# Mutations in a minibinder against head decoration protein

The target was head decoration protein: MNTLIKGTEAACGTDAAGASTFGSATVVRLVNNSATARLVTVIDEVGGSTTIGTFTLPGNKVEFVEKKPTEAIFAANAAVLGAKAGYTIS

The starting binder had this sequence: GTKTVHAPVQTVVNGTLTTRRYEVTVDASLTKEQIKEQVLEWLREQGAATPTTPGTRQRVLIMFGDDDDDDPEWIDLPPSS

Structure prediction before any mutation:
């Protein structure tokens, strides 16, 4: 399985209002650019009140998150950076 | 021939989201509906749609992409017990 980065890396917002869809991404690559584990939250839409789910991203780790295009992501700290990504299948 | 379909399964238990990622090999000549059916059956055989307590939610992303998989399909999975 190969991954492609399709967008510019940017900090996650830190609350629902600041959350990002990362360009309506269905796959987002997240990196925690800090040594401290950070909670990542996926919500139903930017500014939404419905939490899809959360997970902890360990310090200095990369995780991929799949989501619906309209769902958004925020994190406990702006040190968590995200980029629109995708998988290639051939 | 054959192709590989990427099928991440998201499970949410008490708000905690975890993802298990599966790759399923299918006949390249299958239609999208046939691929969906085979992937779901394969996932069930692997225990990927495992019954859980109430309040648990699962969904599967099926990536049909032959050259570009920007048009995947999300399927909500029912509890199995």
């Amino acid at each position: 399985m190969n991954t492609l980065i399709k967008g510019t890396e940017a900090a996650c917002g830190t609350d629902a209002a600041g959350a990002s869809t990362f360009g309506s991404a269905t796959v987002v690559r997240l990196v925690n650019n800090s040594a401290t584990a950070r909670l990542v939250t996926v919500i139903d839409e930017v500014g939404g009140s419905t939490t899809i789910g959360t997970f902890t991203l360990p310090g200095n780790k990369v995780e991929f998150v799949e989501k619906k295009p309209t769902e958004a992501i925020f994190a406990a700290n702006a040190a968590v950076l995200g980029a629109k990504a995708g998988y290639t299948i051939s | 021939g054959t192709k590989t379909v990427h099928a991440p399964v998201q499970t949410v238990v008490n708000g905690t989201l975890t993802t298990r990622r599966y790759e399923v090999t299918v006949d390249a000549s299958l239609t999208k509906e046939q691929i969906k059916e085979q992937v779901l059956e394969w996932l069930r055989e692997q225990g990927a749609a495992t019954p859980t307590t109430p309040g648990t939610r699962q969904r599967v992303l099926i990536m049909f992409g032959d050259d570009d998989d920007d048009d995947p399909e999300w399927i909500d999975l029912p509890p199995s017990s």

Every structure here was computed, and every verdict on binding came from a prediction rather than a measurement.

## The strands facing the target's E66

The first candidate carried P8→L + W74→F. In the starting design, the initial reference, the binder's P8 rested against the target's E66, and W74 lay along the target's E66, K67 and K68. Predicted binding was far weaker, and no reliable complex emerged. Losing proline's rigidity or tryptophan's broad ring could have been responsible.

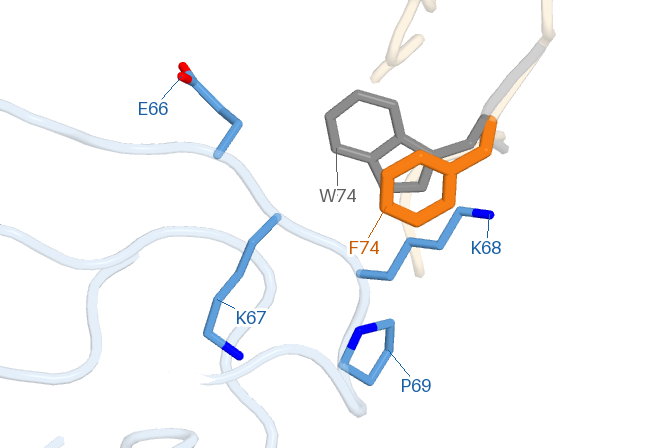
W74→F, overlaid on the earlier design's pose near the target's E66, K67, K68 and P69, with the old side chain gray, the new one orange and target residues blue. Throughout, dashed lines are the polar contacts of just the one model drawn; the text counts only contacts that most of the models share.

In T19→I + P72→K, the binder's T19 had only grazed the target's E66, while P72 had leaned on the target's T26. The pair was predicted to boost binding and became the reference. I19 lightly touched the target's F64, V65 and E66, and K72 stayed against T26, although the binder's H6 lost contact with the target's Y87. Isoleucine may have suited this partly nonpolar patch better than threonine, but neither mutation was tested alone.

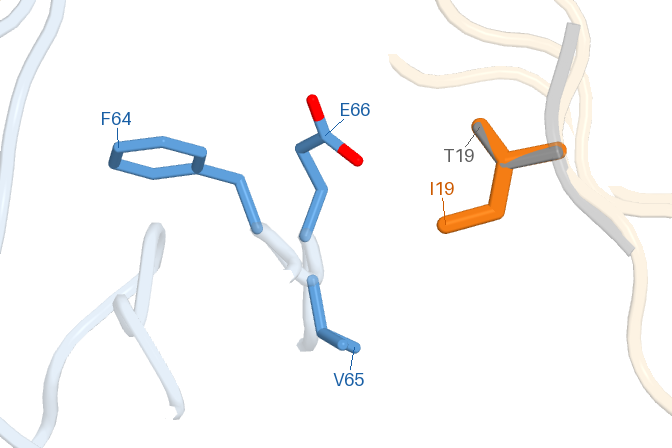
T19→I beside the target's F64, V65 and E66.

Next came R21→E + K72→R. The binder's R21 had hydrogen-bonded to the backbone of the target's F64 and formed a salt bridge with its E66; K72 had touched the target's T26. The calculation strongly disfavored this candidate and could not place it with confidence. The charge reversal was the likelier cause, since glutamate would repel E66 and could not donate the hydrogen bond.

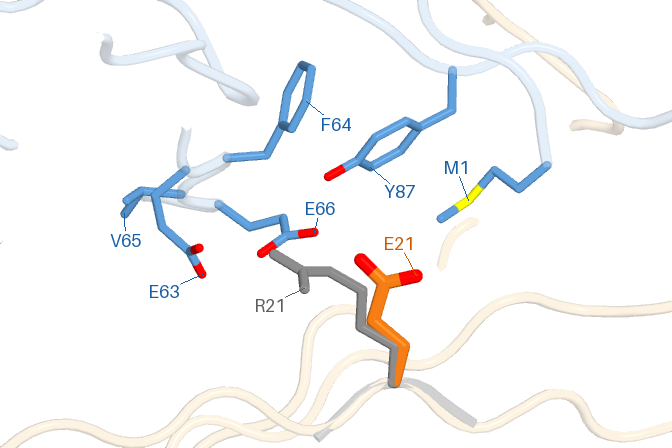
R21→E, overlaid on the earlier design's pose, with the target's M1, E63, F64, V65, E66 and Y87.

## The target's chain ends and the charges around E71

H6→F + R59→A replaced a binder histidine that lay against the target's M1 and I89, and an arginine that paired with the target's E71 despite the nearby positive K68. The mutations were predicted to diminish binding. F6 kept the histidine's partners, whereas A59 made no lasting contact. The lost salt bridge plausibly outweighed new contacts from the binder's I19 to the target's E66 and from K72, by hydrogen bond, to the target's T26.

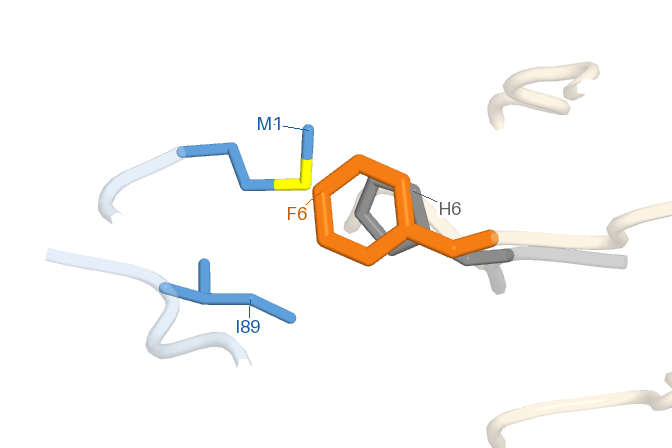
H6→F next to the target's M1 and I89.

R59→A + M63→F again removed the partner of the target's E71 and also changed the methionine resting on the target's Y87. Predicted binding fell sharply, leaving no trustworthy pose. Because the previous candidate had suffered less, a rigid ring at binder position 63 may have added to the cost.

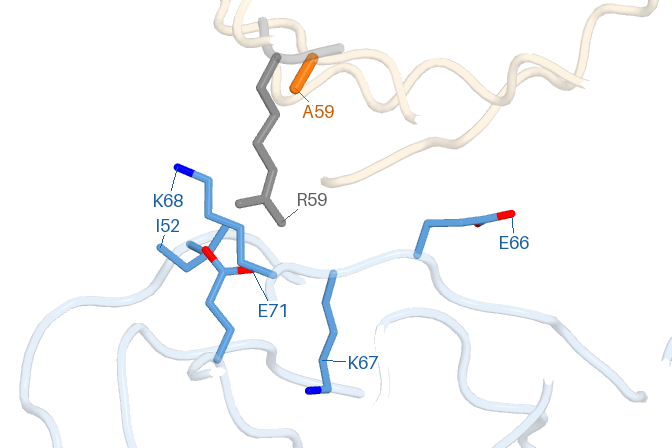
R59→A with the target's I52, E66, K67, K68 and E71.

In T4→A + M63→I, the binder's T4 had brushed the target's I89, and M63 had sat on the target's Y87. Predicted binding was essentially unchanged, and the reference stood. A4 lost its contact, but I63 still covered Y87, suggesting that another aliphatic side chain could serve there. The binder's D67 gained a backbone hydrogen bond with Y87, while K72 left the target's T26.

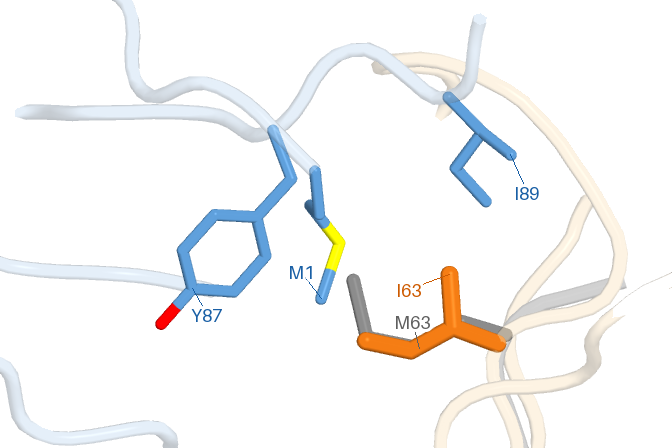
M63→I near the target's M1, Y87 and I89.

## The strand pairing at the target's T54 and the neighboring sheet

L17→F + L61→F enlarged two binder leucines. L17 had lain on the target's G53 and shared a backbone hydrogen bond with its T54, and L61 had touched the target's E66. The calculation heavily disfavored the pair. Yet the old contacts survived, F17 also reached the target's V42 and F55, and F61 reached its T26. The binder's R21 even gained a salt bridge to the target's E63. The contacts did not explain the loss.

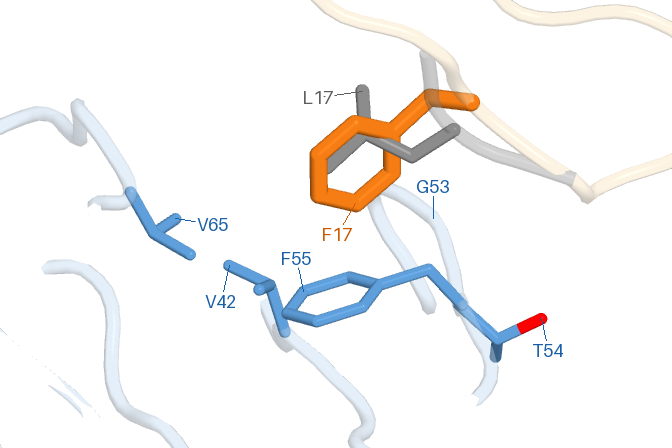
L17→F among the target's V42, G53, T54, F55 and V65.

P8→S + R59→Q altered the proline against the target's E66 and the arginine paired with its E71. Binding was predicted to be much weaker, and the binder's position became uncertain. Serine may have loosened the first strand, and neutral glutamine could not have preserved the salt bridge.

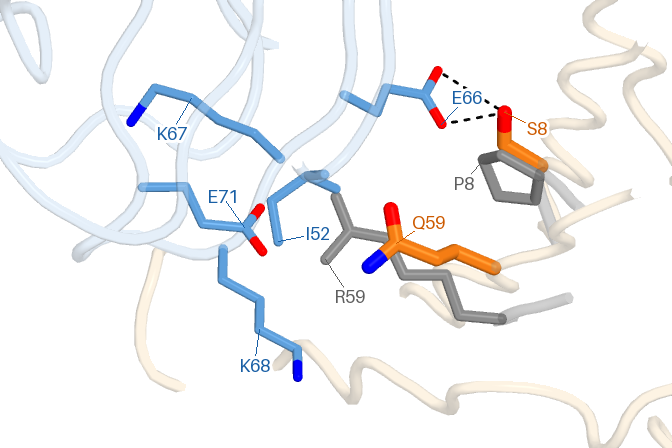
R59→Q and P8→S, with the target's I52, E66, K67, K68 and E71.

## The binder's first strand and its surroundings

T4→Q + H6→L changed binder residues that had, respectively, skimmed the target's I89 and lain against its M1 and I89. The calculation favored this candidate, which became the reference. Q4 remained marginal, while L6 settled against the target's M1 and Y87, and the binder's R21 gained a hydrogen bond to Y87. Leucine's fit between a methionine and an aromatic ring was a plausible reason, although Q4 could have contributed.

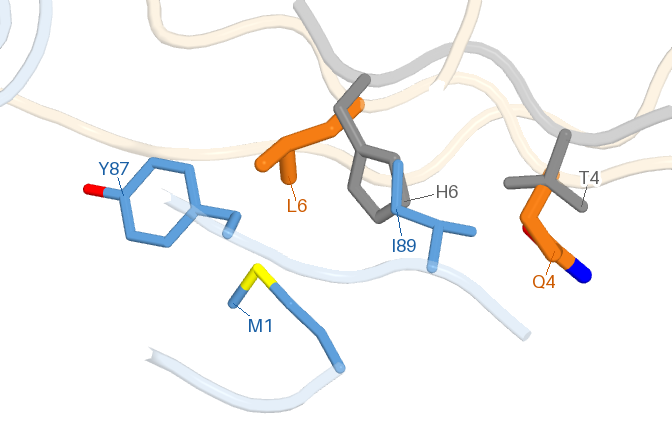
H6→L and T4→Q beside the target's M1, Y87 and I89.

In Q10→Y + D76→N, the binder's Q10 had hydrogen-bonded to the backbone of the target's E66, and D76 had just reached the target's K68. The pair was predicted to diminish binding greatly, and no dependable arrangement was found. Tyrosine may have been too bulky to replace the amide, while asparagine removed a negative charge near the lysine.

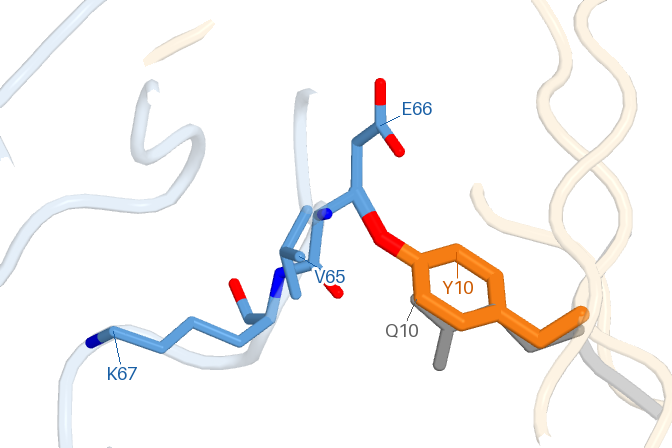
Q10→Y near the target's V65, E66 and K67.

## The edges near the target's I52 and K68

T50→G + R57→K combined a binder loop residue lacking stable target contacts with an arginine that hydrogen-bonded to the backbone of the target's I52. The prediction hardly moved, so the reference was retained. Neither new residue held a contact, which suggested that the hydrogen bond was dispensable.

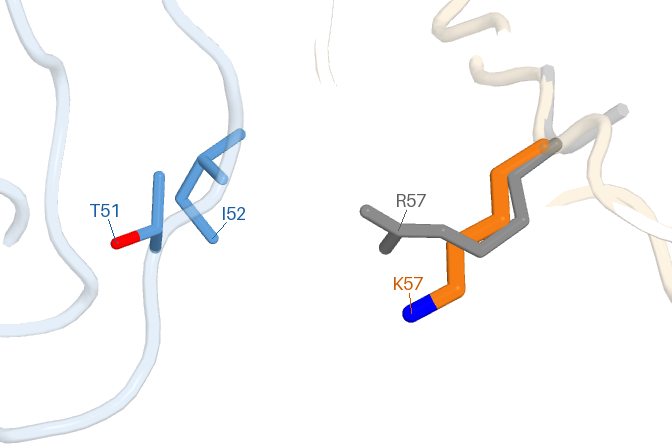
R57→K beside the target's T51 and I52.

E23→L + D76→E involved two peripheral binder residues, E23 at the fringe of the target's M1 and D76 at the fringe of its K68. Predicted binding was stronger, and both mutations were carried forward in a new reference. L23 only grazed the target's I89, but E76 formed a salt bridge with K68. Glutamate's extra methylene probably brought the charge within reach, although a contribution from L23 could not be excluded.

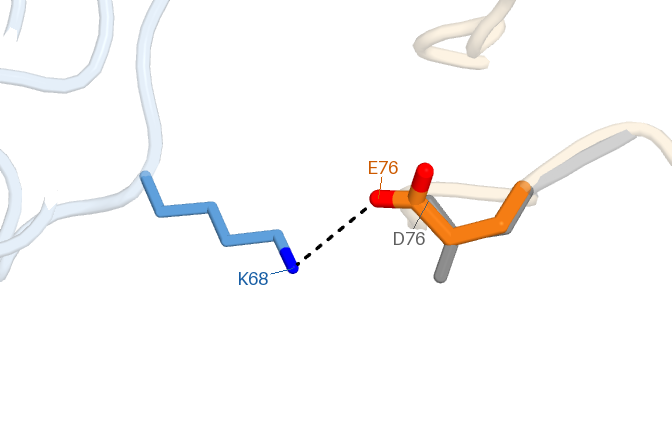
D76→E with the target's K68.

P8→A + R57→K returned to the proline on the target's E66 and the arginine bonded to its I52. This combination was disfavored by the calculation. A8 still touched E66, and K57 again had no lasting partner. Since R57→K had been tolerated earlier, the proline was the likelier loss, perhaps because its ring constrained the strand.

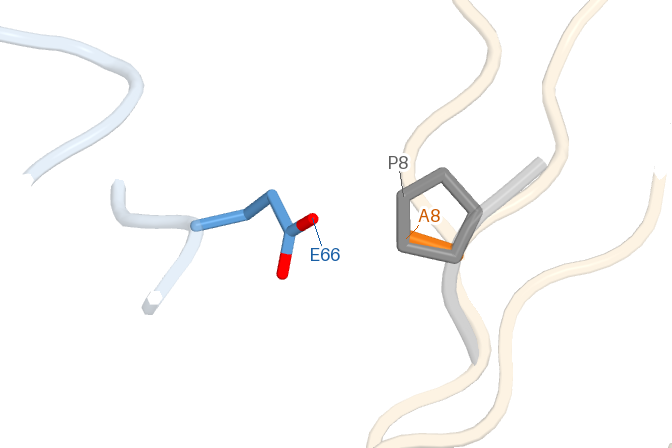
P8→A against the target's E66.

## The binder's Q10, helix and loops

In Q10→N + E37→A, the glutamine had bonded to the backbone of the target's E66, while the binder's helical E37 had made no persistent contact. Predicted binding stayed level, and the reference remained. N10 kept the hydrogen bond, A37 stayed clear of the target, and the binder's R21 gained packing against E66. A shorter amide apparently sufficed.

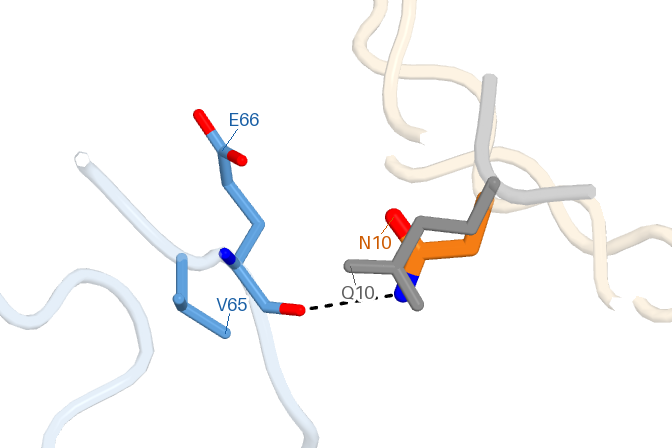
Q10→N beside the target's V65 and E66.

K32→R + T56→I changed a helix residue and a loop residue of the binder, neither in regular contact with the target. The calculation was indifferent, and the pair was not adopted. The new side chains likewise found no partners. Hydrogen bonds from the binder's D66 and D67 to the backbone of the target's I89 and Y87 disappeared, evidently at little predicted cost.

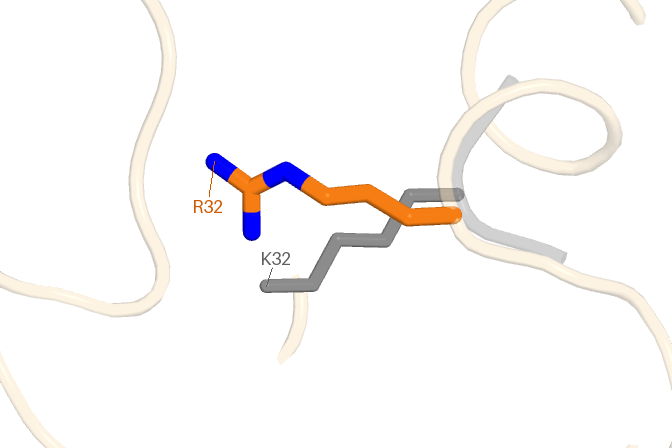
K32→R, with no target residue near enough to be drawn.

R59→Y + D66→H replaced the arginine paired with the target's E71 and a binder aspartate that touched the target's T88 and hydrogen-bonded to the backbone of its I89. Predicted binding was far weaker. Y59 merely brushed the target's K68, H66 lay against T88 and I89 without the hydrogen bond, and the binder's E76 lost its salt bridge to K68. The broken charge pairs probably outweighed added packing by the binder's L17 and I19 on the target's V42 and E66.

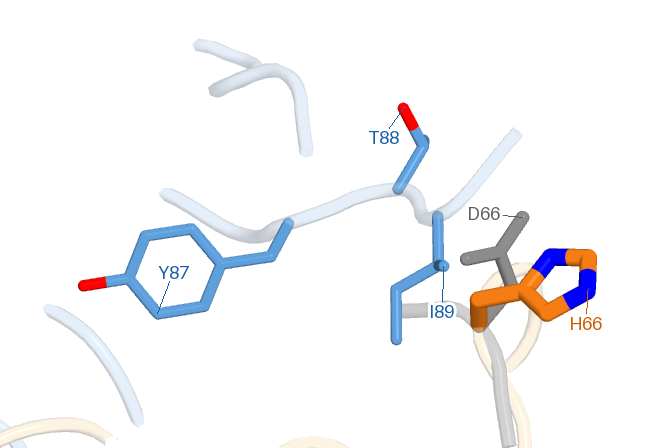
D66→H near the target's Y87, T88 and I89.

## The interface as a whole

The best design carried T4→Q + H6→L + T19→I + E23→L + P72→K + D76→E. Its interface was confidently modelled, and its predicted binding was far stronger than that of the start.

Its sequence was: GTKQVLAPVQTVVNGTLTIRRYLVTVDASLTKEQIKEQVLEWLREQGAATPTTPGTRQRVLIMFGDDDDDDKEWIELPPSS

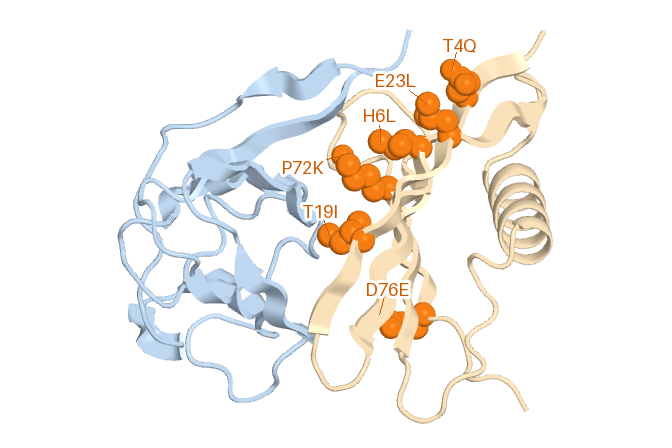
The final complex, with the target pale blue, the binder pale orange and the side chains that differ from the start as orange spheres.

The predictions favored a binder organized around the target's F64–K68 stretch. Against the target's E66, the binder kept proline at 8, an amide at 10, arginine at 21, leucine at 61 and tryptophan at 74. Aliphatic side chains suited binder position 6 against the target's M1 and Y87, position 19 against its V65, and position 63 against its Y87. The binder's G15 and L17 paired with the backbone of the target's T54, and its R59 and E76 complemented the target's E71 and K68. Binder positions 32, 37, 50, 56 and 57 appeared tolerant.

The calculations disfavored every candidate that replaced the binder's P8 or R59, as well as those that reversed the charge at 21, shrank W74, or put an aromatic ring at 6, 10, 17, 61 or 63. Because mutations always came in pairs, these preferences remained inferences, but together they pointed to matched charges and modest aliphatic packing rather than added bulk.